The binder covers a largely helical face of a DUF47 family protein from Mesorhizobium. The surface is rich in aspartate and glutamate, with hydrophobic side chains and a few basic ones set among them. The binder is a nanobody, and residues are numbered sequentially along each chain. Every structure here, and every gain, loss or tie in binding, is computed rather than measured.

Target sequence: MTKKDSSAARTRAISAAVRRFPQFELAIYRLMDRSESFRDMCEELADAEFALSKVDEIRLELREPRRVEWEELVDRLVDEVGAVLNTDAVRKSATTPWPPR

Starting design: DVQLVESGGGLVQAGGSLRLSCAASGFTQSDSSMYWGRQAPGKGREWVSDIYGRSGEKYYASSVKGRFTISRDNAKNTLYLQMNNLKPEDTALYYCVKFGYSEDEKYLLVWGQGTQVTVSS

Structure prediction before any mutation:
Amino acid sequence: MTKKDSSAARTRAISAAVRRFPQFELAIYRLMDRSESFRDMCEELADAEFALSKVDEIRLELREPRRVEWEELVDRLVDEVGAVLNTDAVRKSATTPWPPR
Amino acid sequence: DVQLVESGGGLVQAGGSLRLSCAASGFTQSDSSMYWGRQAPGKGREWVSDIYGRSGEKYYASSVKGRFTISRDNAKNTLYLQMNNLKPEDTALYYCVKFGYSEDEKYLLVWGQGTQVTVSS
Repeated sequence: MTKKDSSAARTRAISAAVRRFPQFELAIYRLMDRSESFRDMCEELADAEFALSKVDEIRLELREPRRVEWEELVDRLVDEVGAVLNTDAVRKSATTPWPPR
Repeated sequence: DVQLVESGGGLVQAGGSLRLSCAASGFTQSDSSMYWGRQAPGKGREWVSDIYGRSGEKYYASSVKGRFTISRDNAKNTLYLQMNNLKPEDTALYYCVKFGYSEDEKYLLVWGQGTQVTVSS
């Protein structure tokens, strides 16, 4: 049995990315379908944020070290996702019109 | 159980090369994103390089870009870090790290024990 259902993982990944970059919502949906690396980034971001939301449930002596460790990873992932989105936006603004409704 | 065992560290002169290995067991390393991290004496941990699990896309910290190469051998379930043109500031304990949230065990990252790299001038 796989540890991850692709539909649920996709939904969480999209939500995590949109929370951080709501101005890129349409691009996030498109890149989730077109880019395996972007999907990986967003899924990891979602998992890291979920882990942080549960950090107070672990043993007391581990909470602060784990919070710091996981926050550093989230910051890096946010930067990487943002870099992809900004690169995509420059490319689209130069040539490609919005698709029809 | 997930285990990560690093090897290949040692003492090397500046300008030299080393290849670090990370033998993985208890999981298929190509299904997970894998990282190399390091910690110099008296300093915080630094992310060095990573490879994403499904895509295989690679990233490098600016301090090592062009000198270090991350790779993996799926048949051996082993992650590598080729380090060329080593500098004294690369001296650190180097860690292999597996990404993966375990809801049952409440952790996100599994760290190996590390392998020491010491670069002398």

Each variant is made from the baseline, the best design so far, and is compared with it.

The first variant changes Y to H at position 52 in CDR2 and L to F at position 108 in CDR3. Y52 lies against target D40, M41 and E44 and hydrogen-bonds to E80, while L108 touches target D47, A48, A51 and W70. This pair is predicted to be looser than the baseline. No reliable bound structure emerges, and the cost cannot be assigned to either change.

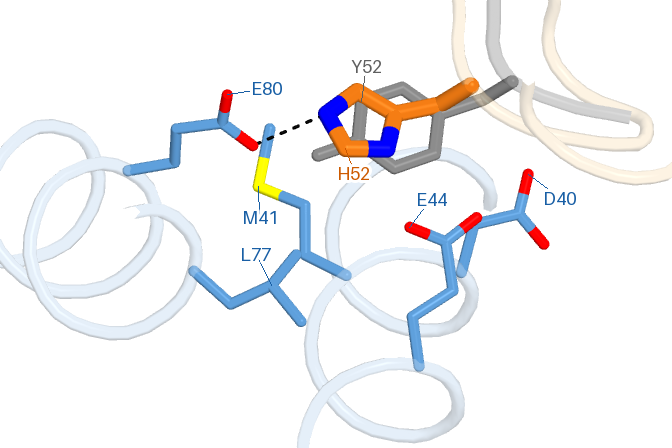
Y to H at position 52, with the old side chain in gray, the new one in orange and target D40, M41, E44, L77 and E80 in blue. Throughout, dashed lines are the polar contacts of just the one model drawn; a bond that most other predictions lack is treated as absent in the text.

Changing L to Y at position 108 replaces the leucine beside target D47, A48, A51 and W70. This variant is predicted to bind much less strongly. Its placement on the target is uncertain, so contacts cannot explain the loss, and the starting design remains the baseline.

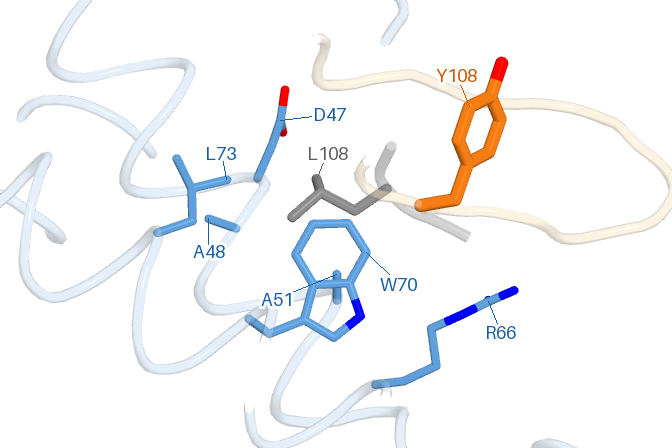
L to Y at position 108, among target D47, A48, A51, R66, W70 and L73.

The next variant changes Q to I at position 29 in CDR1 and E to F at position 57 in CDR2. Q29 has no lasting contact with the target, and binder E57 touches and hydrogen-bonds to target S37. With both changes, the binder is expected to bind more tightly, and both are carried forward. I29 also makes no lasting contact, F57 rests on target S37 and M41, and binder Y59 shifts from target M41 to R76. Covering methionine with a ring while removing a negative charge near an acidic surface plausibly helps, though neither change is tested alone.

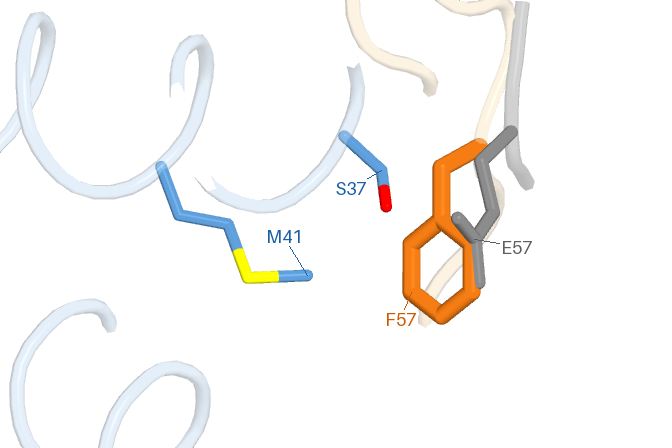
E to F at position 57, beside target S37 and M41.

Within CDR2, Y to R at position 52 is paired with R to S at position 54. Y52 contacts target D40, M41, E44 and E80, and binder R54 forms salt bridges with target E36, D40 and E43. The pair is predicted to be far looser than the baseline. There is no dependable pose to inspect. Losing the ring, the salt bridges or both could be responsible.

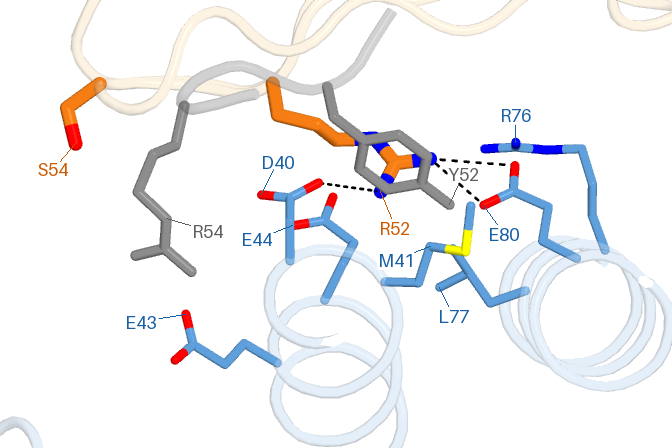
Y to R at position 52 and R to S at position 54, near target D40, M41, E43, E44 and E80.

Changing F to P at position 57 replaces the ring that lies on target S37 and M41. The proline variant is predicted to bind much less strongly. Its bound position is unresolved, but proline offers less surface and restricts the backbone, either of which might unsettle CDR2.

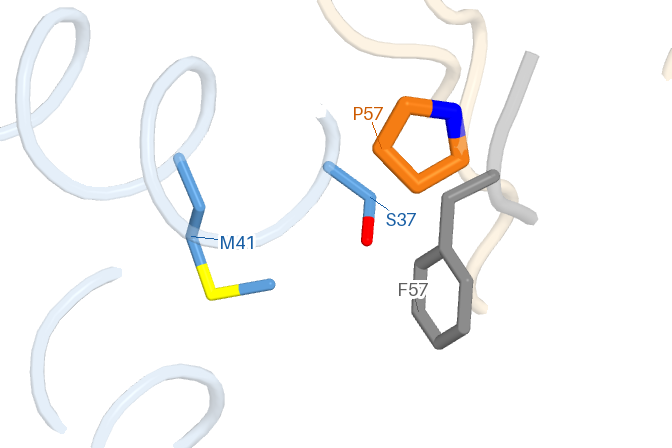
F to P at position 57, beside target S37 and M41.

L to Y at position 108 is now made in the baseline carrying I29 and F57, where the leucine touches target A48, A51 and W70. With tyrosine here, the binder is expected to bind more tightly, and this becomes the baseline. Y108 leans on target R66, binder F99 gains target A48 and W70, and binder Y35 settles against target E44. Some contacts go, including the salt bridge from binder D50 to target R76 and the contact of binder Y101 with target F50. CDR3 appears to rearrange, with F99 taking over surface that leucine covered. The same change fares badly in the starting design, so its value seems to depend on the rest of the binder.

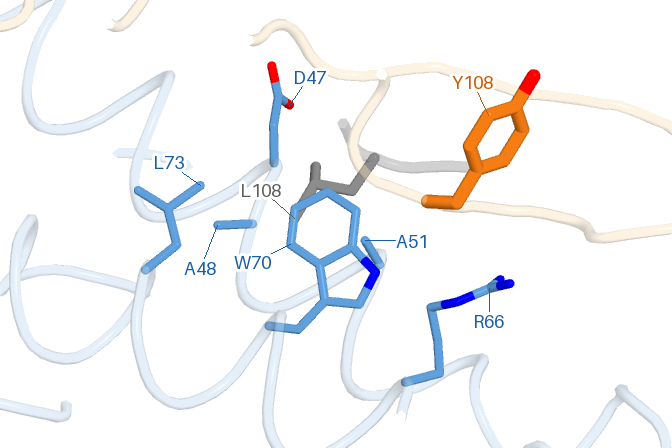
L to Y at position 108, with target D47, A48, A51, R66, W70 and L73.

Changing F to Y at position 99 adds a hydroxyl to a CDR3 ring surrounded by target E44, D47, A48, W70 and L73. The result is predicted to be far looser than the baseline. Y99 hydrogen-bonds to target E44 and keeps W70 and L73, but leaves D47 and A48, and binder L109 loses target L73. The hydroxyl likely disturbs a close fit by more than its hydrogen bond repays.

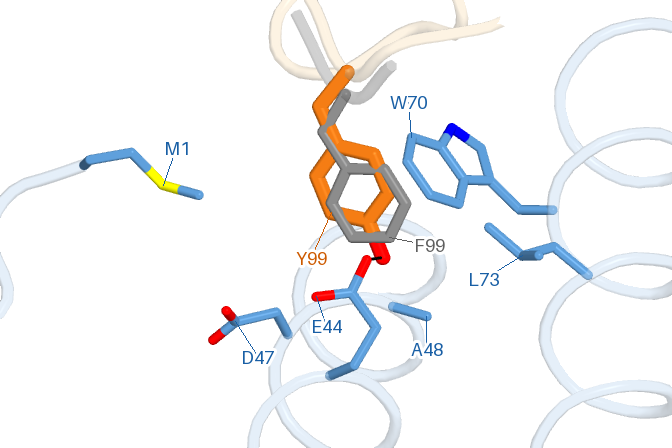
F to Y at position 99, among target E44, D47, A48, W70 and L73.

G to K at position 53 puts a side chain on a CDR2 residue that only grazes target D40. The lysine variant is predicted to bind more strongly, and K53 joins the baseline. It merely brushes target D40, E43 and D47, while binder W47 gains a backbone hydrogen bond with target R76. With no steady salt bridge from the lysine, a general attraction to this acidic patch is a reasonable explanation.

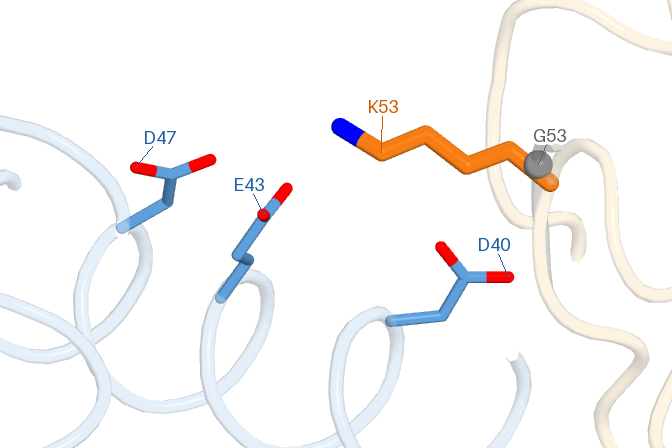
G to K at position 53, near target D40, E43 and D47.

Y to R at position 107 changes a CDR3 residue that, in this baseline, lies against target F50, A51 and K54 and makes backbone hydrogen bonds with R66 and W70. With arginine, the binder is expected to bind much less tightly. R107 gives up those contacts for a salt bridge with target D47. The charge pair apparently cannot replace the ring's packing and the hydrogen bonds that hold the loop.

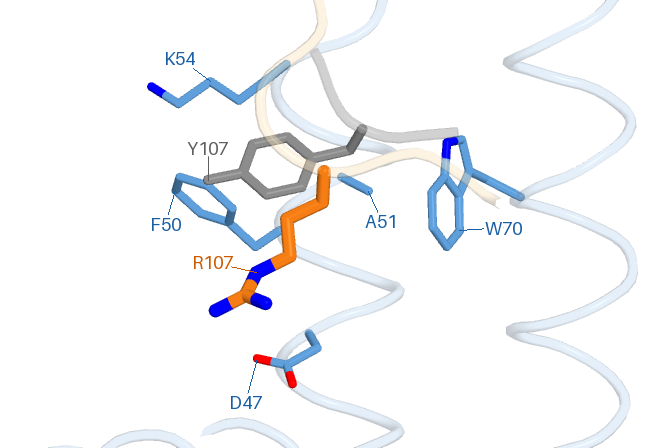
Y to R at position 107, with target D47, F50, A51, K54 and W70.

Changing Y to I at position 52 replaces a ring that touches target D40, M41, E44 and L77 and hydrogen-bonds to E80. This one is predicted to be looser than the baseline. I52 keeps only target D40 and M41, and binder Y35 no longer packs against target E44. Isoleucine seems too short to reach across to target L77 and E80.

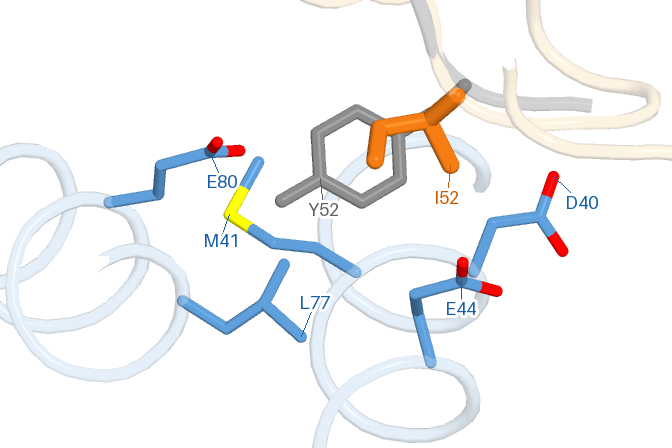
Y to I at position 52, with target D40, M41, E44, L77 and E80.

F to R at position 57 exchanges a ring that now contacts target S37, M41 and V84. The arginine variant is predicted to bind much less strongly. R57 keeps target S37 and M41 and forms a salt bridge with E80, but loses V84. Binder W47 also parts from target R76, and binder Y52 from target M41. This spot appears to favor a hydrophobic ring despite the acids around it.

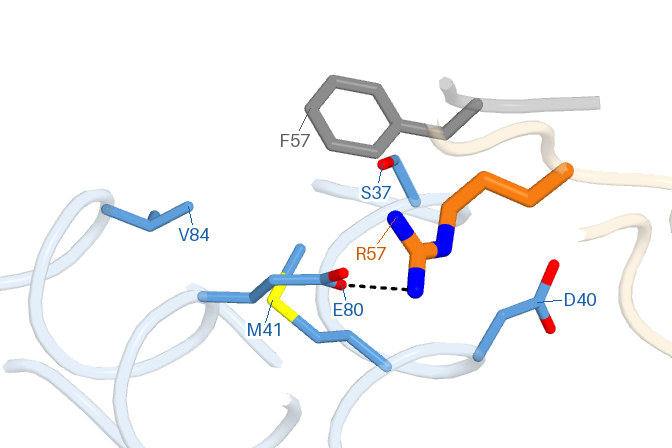
F to R at position 57, near target S37, D40, M41, E80 and V84.

Changing Y to F at position 108 removes the hydroxyl from the ring resting on target R66. With phenylalanine, the binder is expected to bind about as tightly, and the baseline keeps Y108. F108 still lies on target R66, although binder Y52 loses target L77. The hydroxyl at position 108 seems to contribute little.

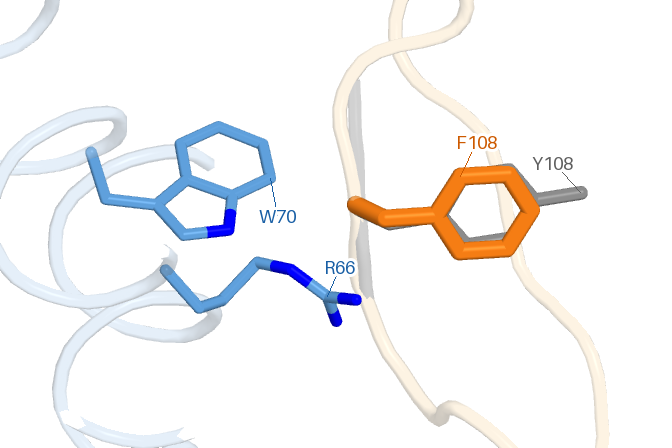
Y to F at position 108, beside target R66 and W70.

Y to F at position 52 removes the hydroxyl from a residue that hydrogen-bonds to target E80 and touches D40, M41, E44 and L77. The variant is predicted to be looser than the baseline. F52 keeps the packing but cannot make the hydrogen bond, and binder W47 loses its backbone bond with target R76. Together with the isoleucine result, this suggests that the link to target E80 matters.

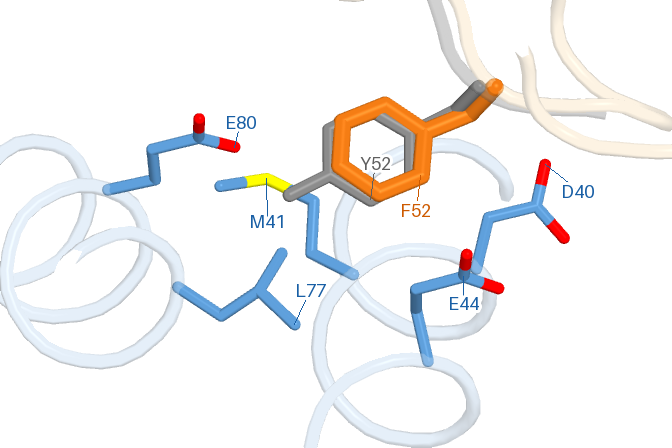
Y to F at position 52, among target D40, M41, E44, L77 and E80.

Changing L to Q at position 109 replaces a CDR3 side chain that touches target E69, W70 and L73. The glutamine variant is predicted to bind much less strongly. Its contacts cannot be read with confidence, but a polar amide is likely a poor partner for the target's tryptophan and leucine.

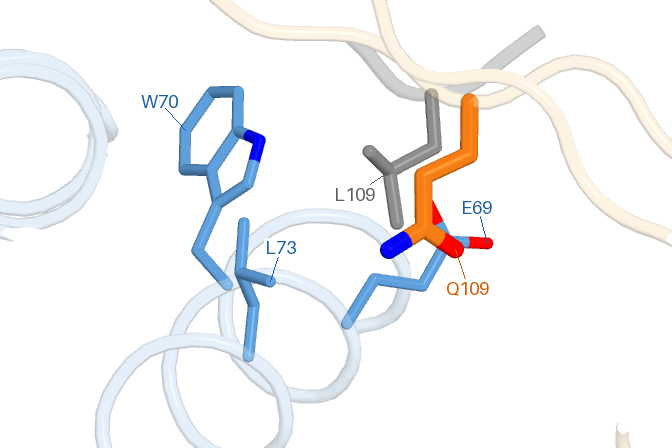
L to Q at position 109, beside target E69, W70 and L73.

S to N at position 55 alters a CDR2 residue that sits against target E36 and S37 and holds D40 through side-chain and backbone hydrogen bonds. With asparagine, the binder is expected to bind much less tightly. No trustworthy pose is available, so it is only a guess that the longer side chain cannot keep serine's close approach to target D40.

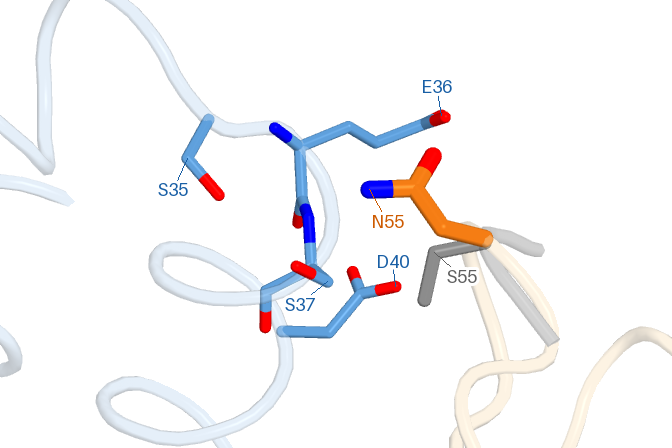
S to N at position 55, with the variant laid onto the baseline's pose beside target S35, E36, S37 and D40.

F to G at position 99 is paired with Y to I at position 107. F99 contacts target E44, D47, A48, W70 and L73, while binder Y107 covers target F50, A51 and K54 and hydrogen-bonds with R66 and W70. The pair is predicted to be far looser than the baseline. G99 scarcely reaches target E44, and binder I107 touches target D47, F50 and A51 without the hydrogen bonds. Binder E105 and Y108 also lose target R66, and binder K106 loses target I58. Removing both rings seems to loosen much of CDR3, though their shares cannot be separated.

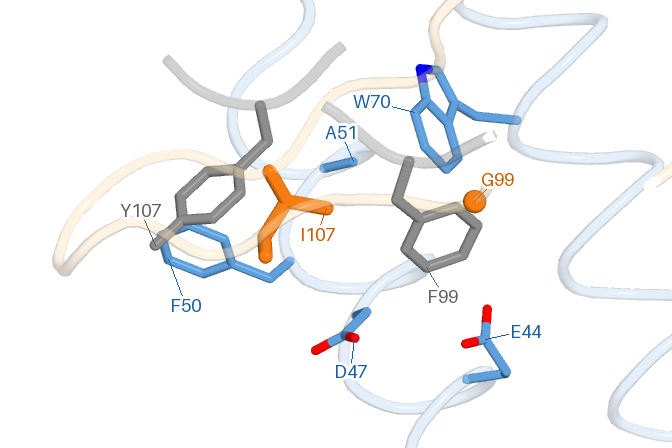
F to G at position 99 and Y to I at position 107, with the old binder laid onto the new pose near target E44, D47, F50, A51 and W70.

E to Q at position 105 comes with K to V at position 106. E105 makes a backbone hydrogen bond with target R66, and binder K106 rests on target I58. This variant is predicted to bind much less strongly. Neither new residue stays in contact, binder Y107 loses its backbone bonds with target R66 and W70, and binder Y108 leaves target R66. One or both original residues may help shape this stretch of CDR3.

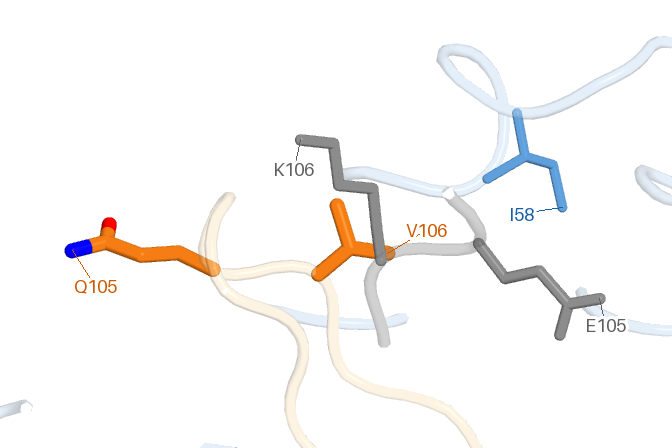
E to Q at position 105 and K to V at position 106, with the old binder laid onto the new pose near target I58.

F to R at position 57 is combined with F to Y at position 99. The first ring touches target S37, M41 and V84, and the second touches target E44, D47, A48, W70 and L73. With both changes, the binder is expected to bind much less tightly. R57 retains only target M41, and binder Y99 loses target E44 and A48. Each change is costly alone, and a salt bridge gained between binder R54 and target E36 apparently cannot offset the lost packing.

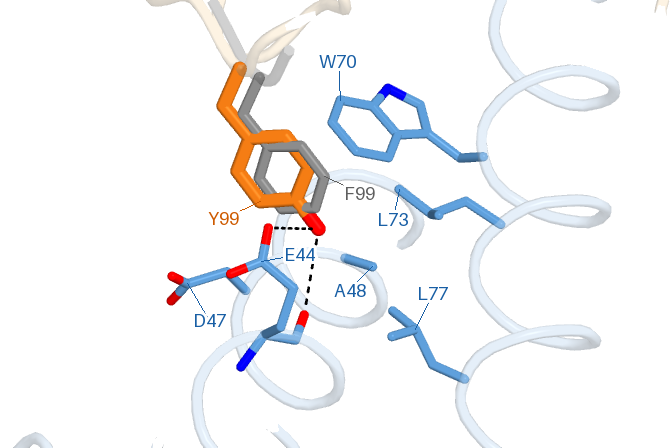
F to Y at position 99, among target E44, D47, A48, W70, L73 and L77.

Changing Y to E at position 107 replaces the residue that lies on target F50, A51 and K54 and makes backbone hydrogen bonds with R66 and W70. The variant is predicted to be far looser than the baseline. E107 makes only a salt bridge with target R66, and binder E105, K106 and Y108 lose their contacts. Neither charge seems able to stand in for tyrosine here.

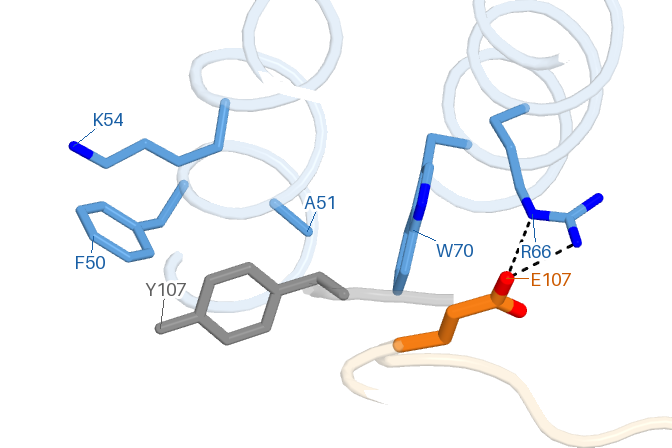
Y to E at position 107, with target F50, A51, K54, R66 and W70.

The best design overall carries Q to I at position 29, G to K at position 53, E to F at position 57 and L to Y at position 108. It is predicted to bind far more tightly than the start, and its interface is modelled with confidence.

Final design: DVQLVESGGGLVQAGGSLRLSCAASGFTISDSSMYWGRQAPGKGREWVSDIYKRSGFKYYASSVKGRFTISRDNAKNTLYLQMNNLKPEDTALYYCVKFGYSEDEKYYLVWGQGTQVTVSS

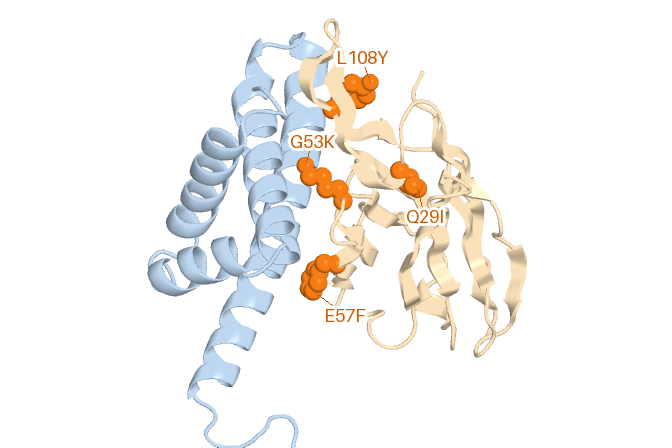
The final complex, with the target in pale blue, the binder in pale orange and the side chains that differ from the start as orange spheres.

The predictions favor a binder that covers the hydrophobic patches among this target's acids. In CDR2, that means tyrosine at 52 with its hydroxyl reaching target E80, a small serine at 55 bonded to target D40, and phenylalanine at 57 over target M41 and V84. Positive charge is favored at 53, loosely facing target D40, E43 and D47.

In CDR3, they favor phenylalanine at 99 and leucine at 109 against target W70 and L73, tyrosine at 107 across target F50, A51 and K54, and keeping the binder's E105 and K106 pair. Tyrosine or phenylalanine suits 108 beside target R66, but only in the designs that already carry I29 and F57. The predictions argue against trading the rings at 57 or 107 for salt bridges, adding polarity at 99 or 109, and placing asparagine at 55 or proline at 57.